Mutating a nanobody against a Glycomyces cyclo-ligase

The target is 5-formyltetrahydrofolate cyclo-ligase from Glycomyces, possibly just one domain of it: MHESKRAARRALLEARTAMPGAARAAADVATWKSLRDFLIEAVDEGATVAAYRPFGAEPGSALEPELPERLAVVYRVIVPVLLPDNDLAWERVSGETAQEEPGRPEPEQAGGPPRIEDAAAVIVPGLAVSHDGMRLGRGGGSYDRALARVGPGVPVVALLRDGEFGVEVPAEPHDRPVTGVITPSKGFVSLR

The starting binder is a 125-residue nanobody: QVQLQESGGGLVQAGGSLRLSCAASGRTDDVLIMGWFRKAPGKEREFVAAINLSGGITYYADSVKGRFAFSRDNAKNTVYLQMNSLKPEDTAVYYCVADYEAGGDDFKEEDFDYWGQGTQVTVSS

Predicted starting complex, target first:
């Protein structure tokens, strides 16, 4: 079971890394457009959106500016900070809204650190998502812990490359399913 | 499909310093963790240090904590292990390791698919 997940992750990551740069960039533009359109319908302007800073060849990795900064033009964006035990803390991304109010209009110290529980939508990385919404991550369990804290009505959307949705993954104890996926060719696909 | 090349080993007197380098090549974009194991005579391989490349979090074995420090050059896909206050007990072959997965916080040999050839560090008294 553990070895099967390692083999699947390795194969998926190798496919992503082999993707030509121009194809990666085109996929990221298409993914961005679908994400933007989804969020316009799903959450209000200024709402808290939990997102991620793309690593390696993750979806969004070819965007300039980076995915969190793009979202921060419209939303209050929080991104993960990895902790030594593989749990996630969260930090706010600076955006144009924050720059328009110089100083500290809502300092993190006064309300405590940002929390994923405050998100109106959660945008997650993953290597694959099954038809029933089970997400294959990179092995640390960080997002499984974080998603346990998200309310049941909050959309959780994984950004994927084409071919990564509908992949069967080895069975595991109950993990948190995503509520939707975005792929470059199909856009947003609801799993509710 | 990751190749790792260590350098920087050698002979040093106790109390001295040495800097190990590990250059990664091949399909490195998604290498998430890099680190070091060591094999001393008569001992099993043991974890020394690791860095999560996405968050920058570093991990050290208790025996080296405070004496060894990571740094990295992302442009060259290279990590460095600065080894200060070296002791004869640090004498070992040091192996660079890498993996695509995050792993836990108790790094084991089987958590790493990619291994370098090793570089000898000898600390004389």
């Amino acid at each position: 079971m553990h070895e099967s997940k390692r083999a699947a992750r390795r194969a998926l990551l190798e496919a992503r890394t082999a993707m030509p740069g121009a194809a990666r960039a085109a996929a990221d533009v298409a993914t961005w457009k679908s994400l933007r359109d989804f969020l316009i319908e799903a959450v209000d302007e200024g709402a808290t959106v939990a997102a991620y800073r793309p690593f390696g060849a993750e979806p969004g990795s070819a965007l300039e500016p980076e995915l969190p900064e793009r979202l921060a033009v419209v939303y209050r964006v929080i991104v993960p900070v990895l902790l030594p035990d593989n749990d996630l803390a969260w930090e706010r991304v600076s955006g144009e809204t924050a720059q328009e109010e110089p100083g500290r209009p809502e300092p993190e110290q006064a309300g405590g650190p940002p929390r994923i529980e405050d998100a109106a939508a959660v945008i997650v990385p993953g290597l694959a998502v099954s038809h029933d919404g089970m997400r294959l991550g990179r092995g640390g369990g960080s997002y499984d812990r974080a998603l346990a804290r998200v309310g049941p009505g909050v959309p959780v959307v994984a950004l994927l490359r084409d071919g990564e949705f509908g992949v069967e993954v080895p069975a595991e104890p109950h993990d948190r399913p995503v509520t939707g996926v975005i792929t470059p060719s199909k856009g947003f696909v609801s799993l509710r | 499909q990751v190749q790792l090349q260590e350098s920087g080993g050698g002979l040093v007197q106790a109390g001295g310093s040495l800097r190990l380098s590990c250059a990664a090549s091949g399909r490195t974009d998604d290498v998430l963790i890099m680190g070091w194991f060591r094999k001393a005579p008569g001992k099993e391989r043991e974890f020394v240090a690791a860095i999560n490349l996405s968050g920058g979090i570093t991990y050290y074995a208790d025996s080296v904590k405070g004496r060894f420090a990571f740094s990295r050059d992302n442009a060259k896909n290279t990590v460095y292990l600065q080894m200060n206050s070296l002791k004869p007990e640090d004498t070992a072959v040091y192996y660079c390791v890498a993996d695509y997965e995050a792993g836990g916080d108790d790094f084991k040999e089987e958590d790493f698919d990619y291994w370098g050839q090793g570089t000898q560090v000898t600390v004389s008294s």

The site combines an arginine-rich helical surface (R6, R9, R10, L13, T17), loops carrying F55 to E58 and R138 to G140, and a patch around L82 and P84. The binder's CDR1 lies against T17 and F55, CDR2 against F55 and L82, and CDR3 against the helical arginines and R138. Both chains are numbered sequentially, without an antibody numbering scheme.

Every structure and outcome here is computed rather than measured. Each mutant is compared with the parent, the best design so far, and replaces it only by improving on it.

With D30P and D113K in place, the binder is predicted to bind far more loosely. Proline gives up D30's hydrogen bonds to target T17 and A57 and its salt bridge to R138. K113 puts a positive charge beside target R10, where D113 pairs with both R6 and R10. Either change could be costly.

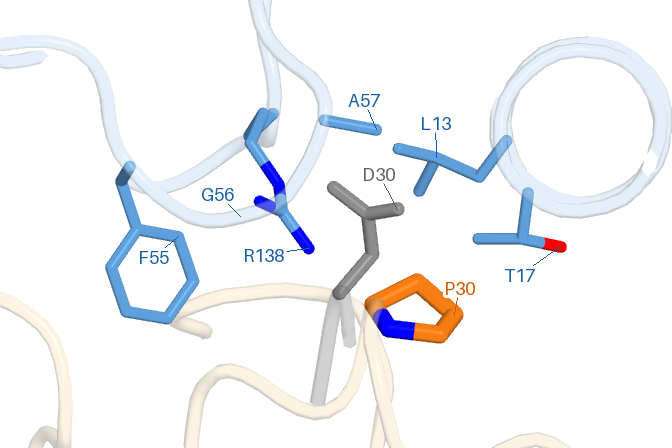
D30P near target L13, T17, A57 and R138, with the old side chain gray, the new one orange and target residues blue. In every panel, a dashed line is a polar contact in that particular model; the text goes by what most predictions agree on, which may be fewer bonds.

Y100D and D105T make predicted binding much worse. In the parent, Y100 rests on target R10 and L13 and hydrogen-bonds through its backbone to R138, while D105 only grazes P84. The mutant cannot be placed reliably, so its contacts are unknown.

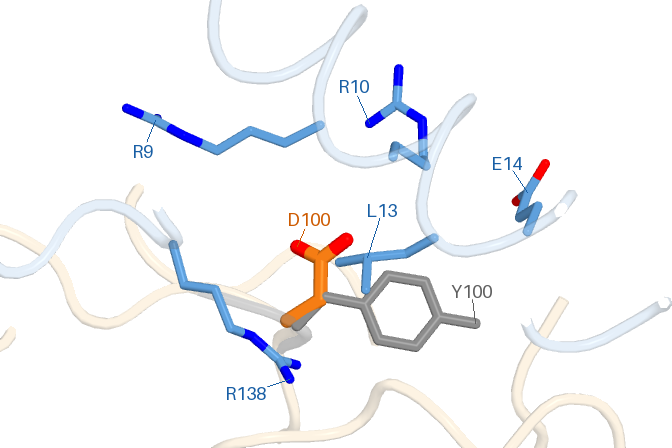
Y100D laid onto the parent's pose, near target R10, L13 and R138.

The R27N, L32D, N52L mutant is expected to associate far less readily, and its position is also uncertain. It alters binder residues that touch target E14 and T17 (R27), F55 and R138 (L32), and L82 (N52). Putting a charge against the F55 ring is one plausible cost.

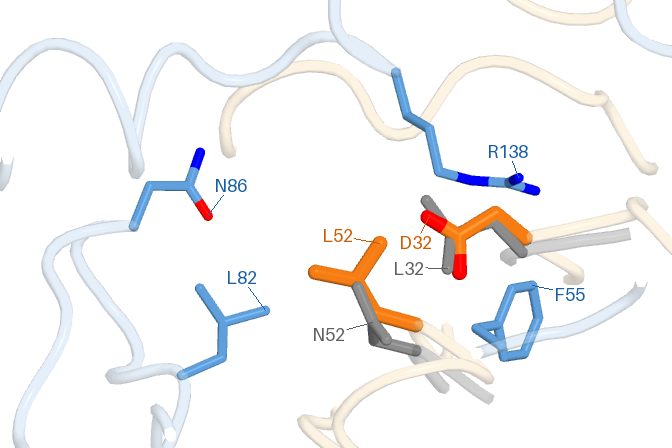
L32D and N52L with target F55, L82 and R138.

D29E improves predicted engagement and becomes the parent. The aspartate only brushes its neighbours, whereas glutamate forms a salt bridge with target R24 and lies against G56 and A57. One extra methylene apparently brings the same charge within reach of a partner.

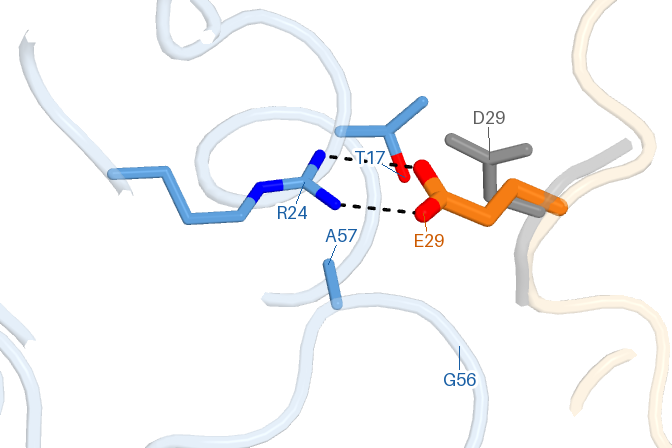
D29E with target R24, G56 and A57.

With S54E and I57V, the modelled complex strengthens, and both are carried forward. E54 keeps serine's contact with target F55, though it nears the like-charged E58. V57 holds target L82 and P84 but lets go of L83. Elsewhere, binder Y59 gains a hydrogen bond to target N86, and binder D111 a backbone one to R6. The mutated residues' own contacts do not explain the gain.

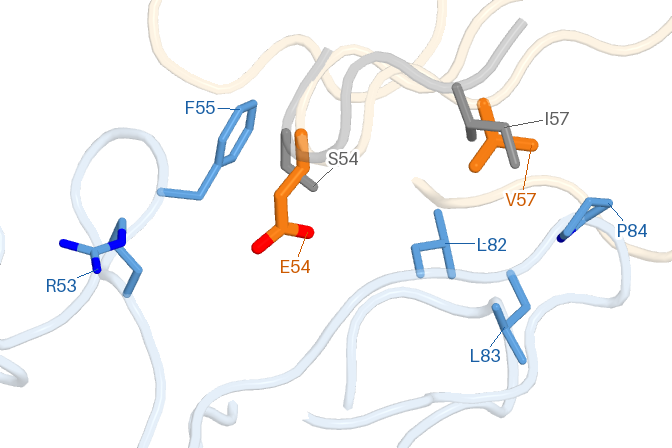
I57V and S54E with target F55, L82, L83 and P84.

Once Y100E is introduced, the binder is predicted to hold far more loosely. Tyrosine's contacts with target L13 and R138 disappear, glutamate finds no stable partner, and the binder docks differently. Nearby arginines evidently do not guarantee an acid a salt bridge.

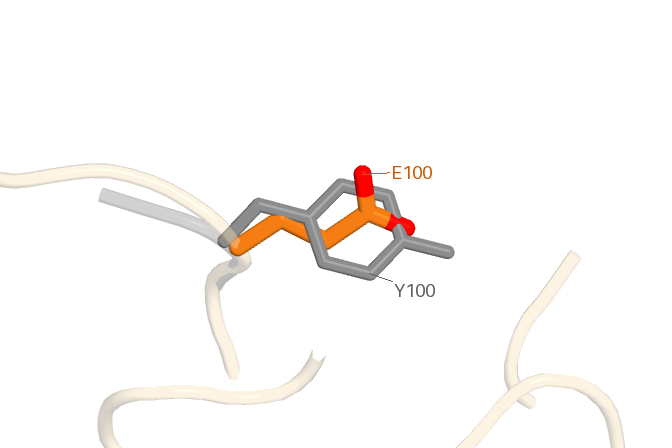
Y100E, with the parent laid onto the new pose and no target residue close enough to draw.

L32I and V57M make the binder much worse in the prediction. The pose changes: I32 meets target G139 and G140 instead of F55 and R138, and M57 reaches P80, L82, L88 and Y143. Both mutations preserve hydrophobicity, which suggests that shape matters at one or both positions.

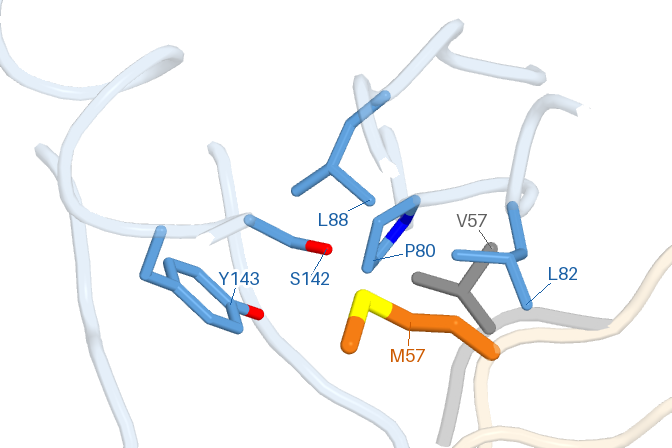
V57M with target P80, L82, L88 and Y143, the parent laid onto the new pose.

The N52G mutant is predicted to associate less readily. Asparagine sits against target L82, while glycine hardly reaches it, and the pose shifts. The side chain probably helps seat CDR2, and glycine may also loosen the loop.

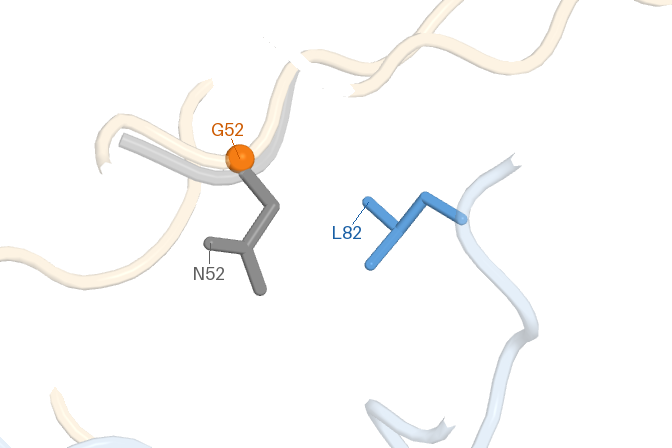
N52G beside target L82, the parent laid onto the new pose.

G55P, Y59I and Y100L sharply reduce predicted engagement, leaving no trustworthy pose. Proline constrains the backbone at binder G55, which skims target L82. Isoleucine cannot make Y59's hydrogen bond to target N86, and leucine replaces the ring that lies on L13. Their effects cannot be separated.

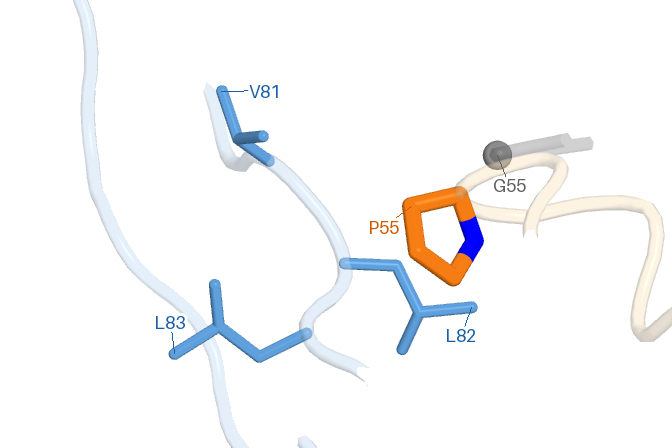
G55P laid onto the parent's pose, near target V81, L82 and L83.

With M34V, the modelled complex stays about as strong as before, so the parent is kept. Neither side chain makes lasting contact with the target, which fits the neutral result.

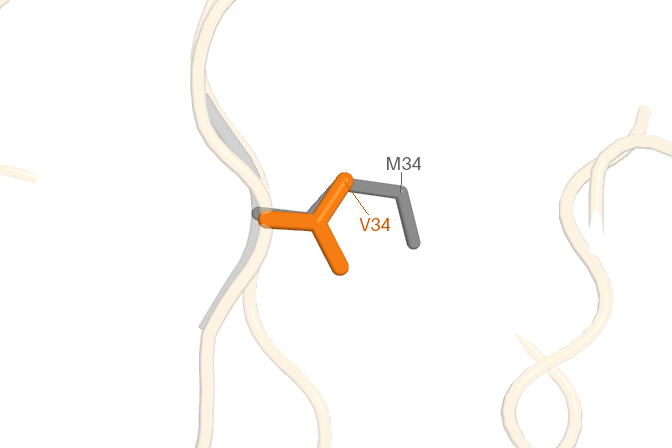
M34V, with no target residue close enough to draw.

Carrying V31I and A102G, the binder is expected to bind more loosely. Position 31 still only grazes target F55, and position 102 keeps its backbone hydrogen bond to R138. The contacts do not explain the loss, though glycine may make CDR3 more mobile.

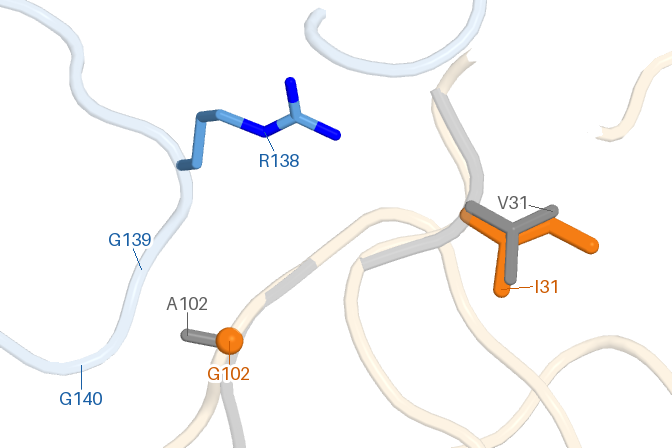
A102G and V31I with target R138, G139 and G140.

Y100D, this time alone, makes predicted binding far worse. As with glutamate, the contacts to target L13 and R138 vanish and the binder settles elsewhere. This mutation could therefore account for the earlier loss alongside D105T.

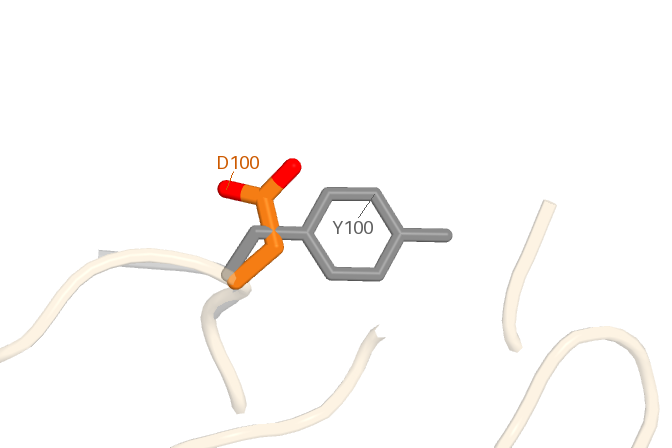
Y100D, with the parent laid onto the new pose and no target residue near enough to show.

The D99L, Y100F mutant is predicted to associate less readily. Leucine forfeits D99's salt bridge to target R6, and in the altered pose F100 has no consistent contact either. The drop is smaller than with an acid at 100, hinting that the ring helps, but the tyrosine hydroxyl's role remains unresolved.

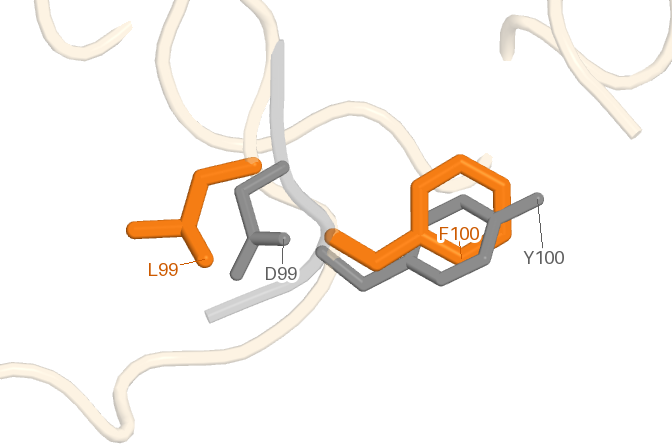
Y100F and D99L, with the parent laid onto the new pose and no target residue in drawing range.

E101Q, A102D and G103P improve predicted engagement, and this mutant becomes the parent. Q101 still lies against target R6 and R9, trading salt bridges for hydrogen bonds to R9 and the R6 backbone. D102 keeps the backbone bond to target R138, adds one to G140, and nestles against G139 and G140. P103 loses glycine's bond to target N86 but may stiffen the loop. Binder E110 gains a backbone bond to target R6, while binder D30 and Y100 leave L13.

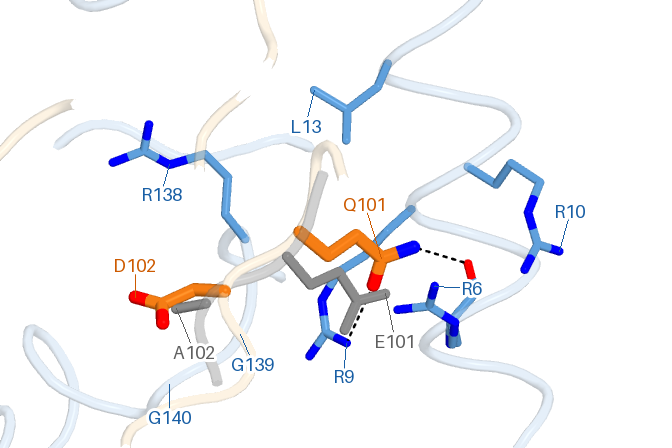
E101Q and A102D with target R6, R9, R138, G139 and G140.

With D30N, the modelled complex is about as stable as before, and the parent stays. Asparagine keeps the hydrogen bond to the target A57 backbone and adds one to T17, while binder Y100 returns to L13. In this parent, the charge at 30 seems dispensable.

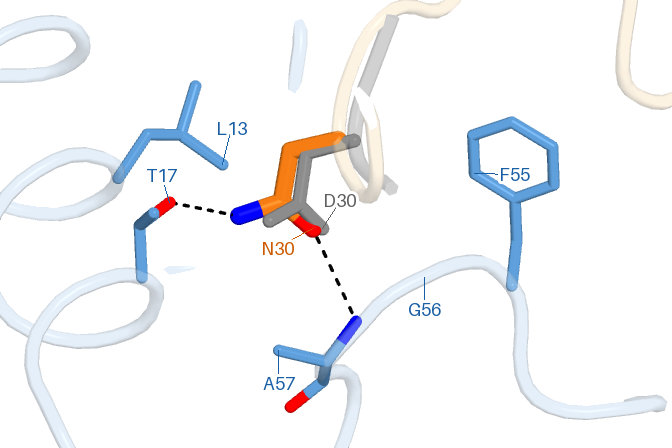
D30N with target L13, T17 and A57.

Given D30Y and G104K, the binder is predicted to bind far more loosely. Y30 keeps the bond to target A57, spreads over L13, R16 and T17, and adds a backbone bond to R138, while K104 lies against G140. These extra contacts do not explain the drop. Bulk at 30, or lysine on an arginine-rich surface, may be responsible.

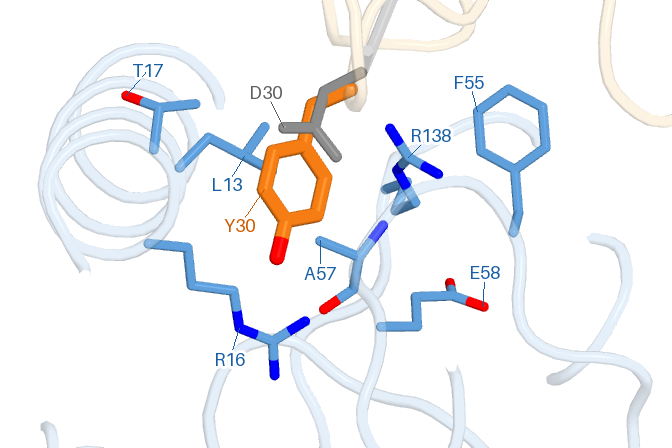
D30Y with target L13, R16, T17, A57 and R138.

Q101E and D102A make predicted binding worse. These reversions restore the salt bridges to target R6 and R9 but lose the contacts with G139 and G140. Binder E54 also loses a salt bridge to target R138 that it makes in the parent. Since P103 remains, Q101, D102 or both appear to contribute to the earlier gain.

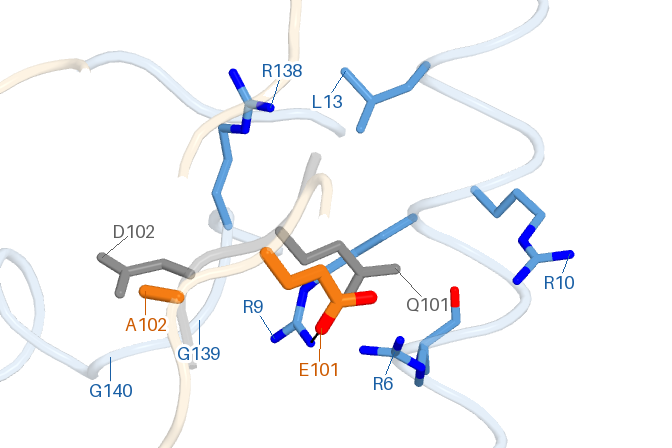
Q101E and D102A with target R6, R9, R138, G139 and G140.

The R27Q, E29D, Q101S mutant is expected to associate less readily. Q27 still touches target T17, but D29 loses the salt bridge to R24 and S101 scarcely reaches R6 and R9. Target R138 swaps its salt bridge from binder E54 to D30. Shortening 29 and 101 is a plausible cause, though neither is isolated here.

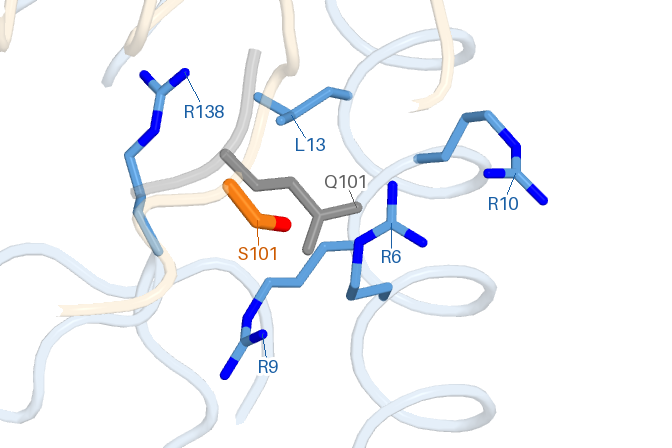
Q101S with target R6, R9 and R138.

The best design carries D29E, S54E, I57V, E101Q, A102D and G103P. It has a confidently modelled interface and is predicted to bind far better than the starting nanobody: QVQLQESGGGLVQAGGSLRLSCAASGRTEDVLIMGWFRKAPGKEREFVAAINLEGGVTYYADSVKGRFAFSRDNAKNTVYLQMNSLKPEDTAVYYCVADYQDPGDDFKEEDFDYWGQGTQVTVSS

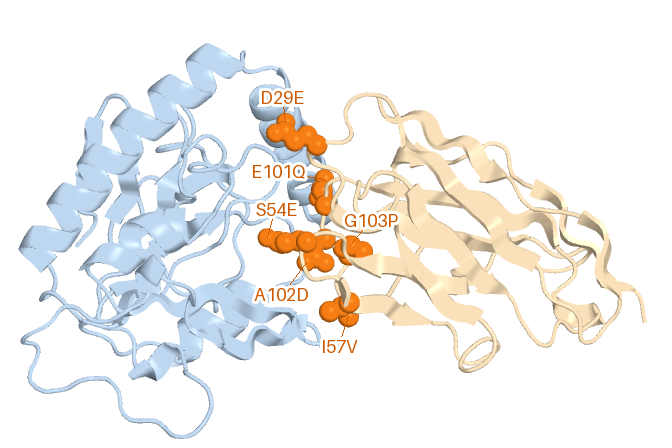
The final complex, with the target pale blue, the binder pale orange and the side chains that differ from the start as orange spheres.

For this target, the predictions favor acids placed where they can reach arginines: binder E29 for target R24, D99 for R6, D113 for R6 and R10, and E54 for R138. They favor Q101 and D102 as a pair, hydrogen-bonding to target R6, R9 and the R138 and G140 backbone. The nonpolar patches are covered by moderate side chains, with binder L32 on target F55, N52 on L82, and V57 on L82 and P84. Position 30 accepts aspartate or asparagine. Tyrosine is best kept at 100, even though it makes no steady contact in the final model.

The predictions argue most clearly against an acid at binder position 100 and glycine at 52. Proline or tyrosine at 30, replacements at 32 and lysine in CDR3 also deserve caution, although each appears only alongside other mutations.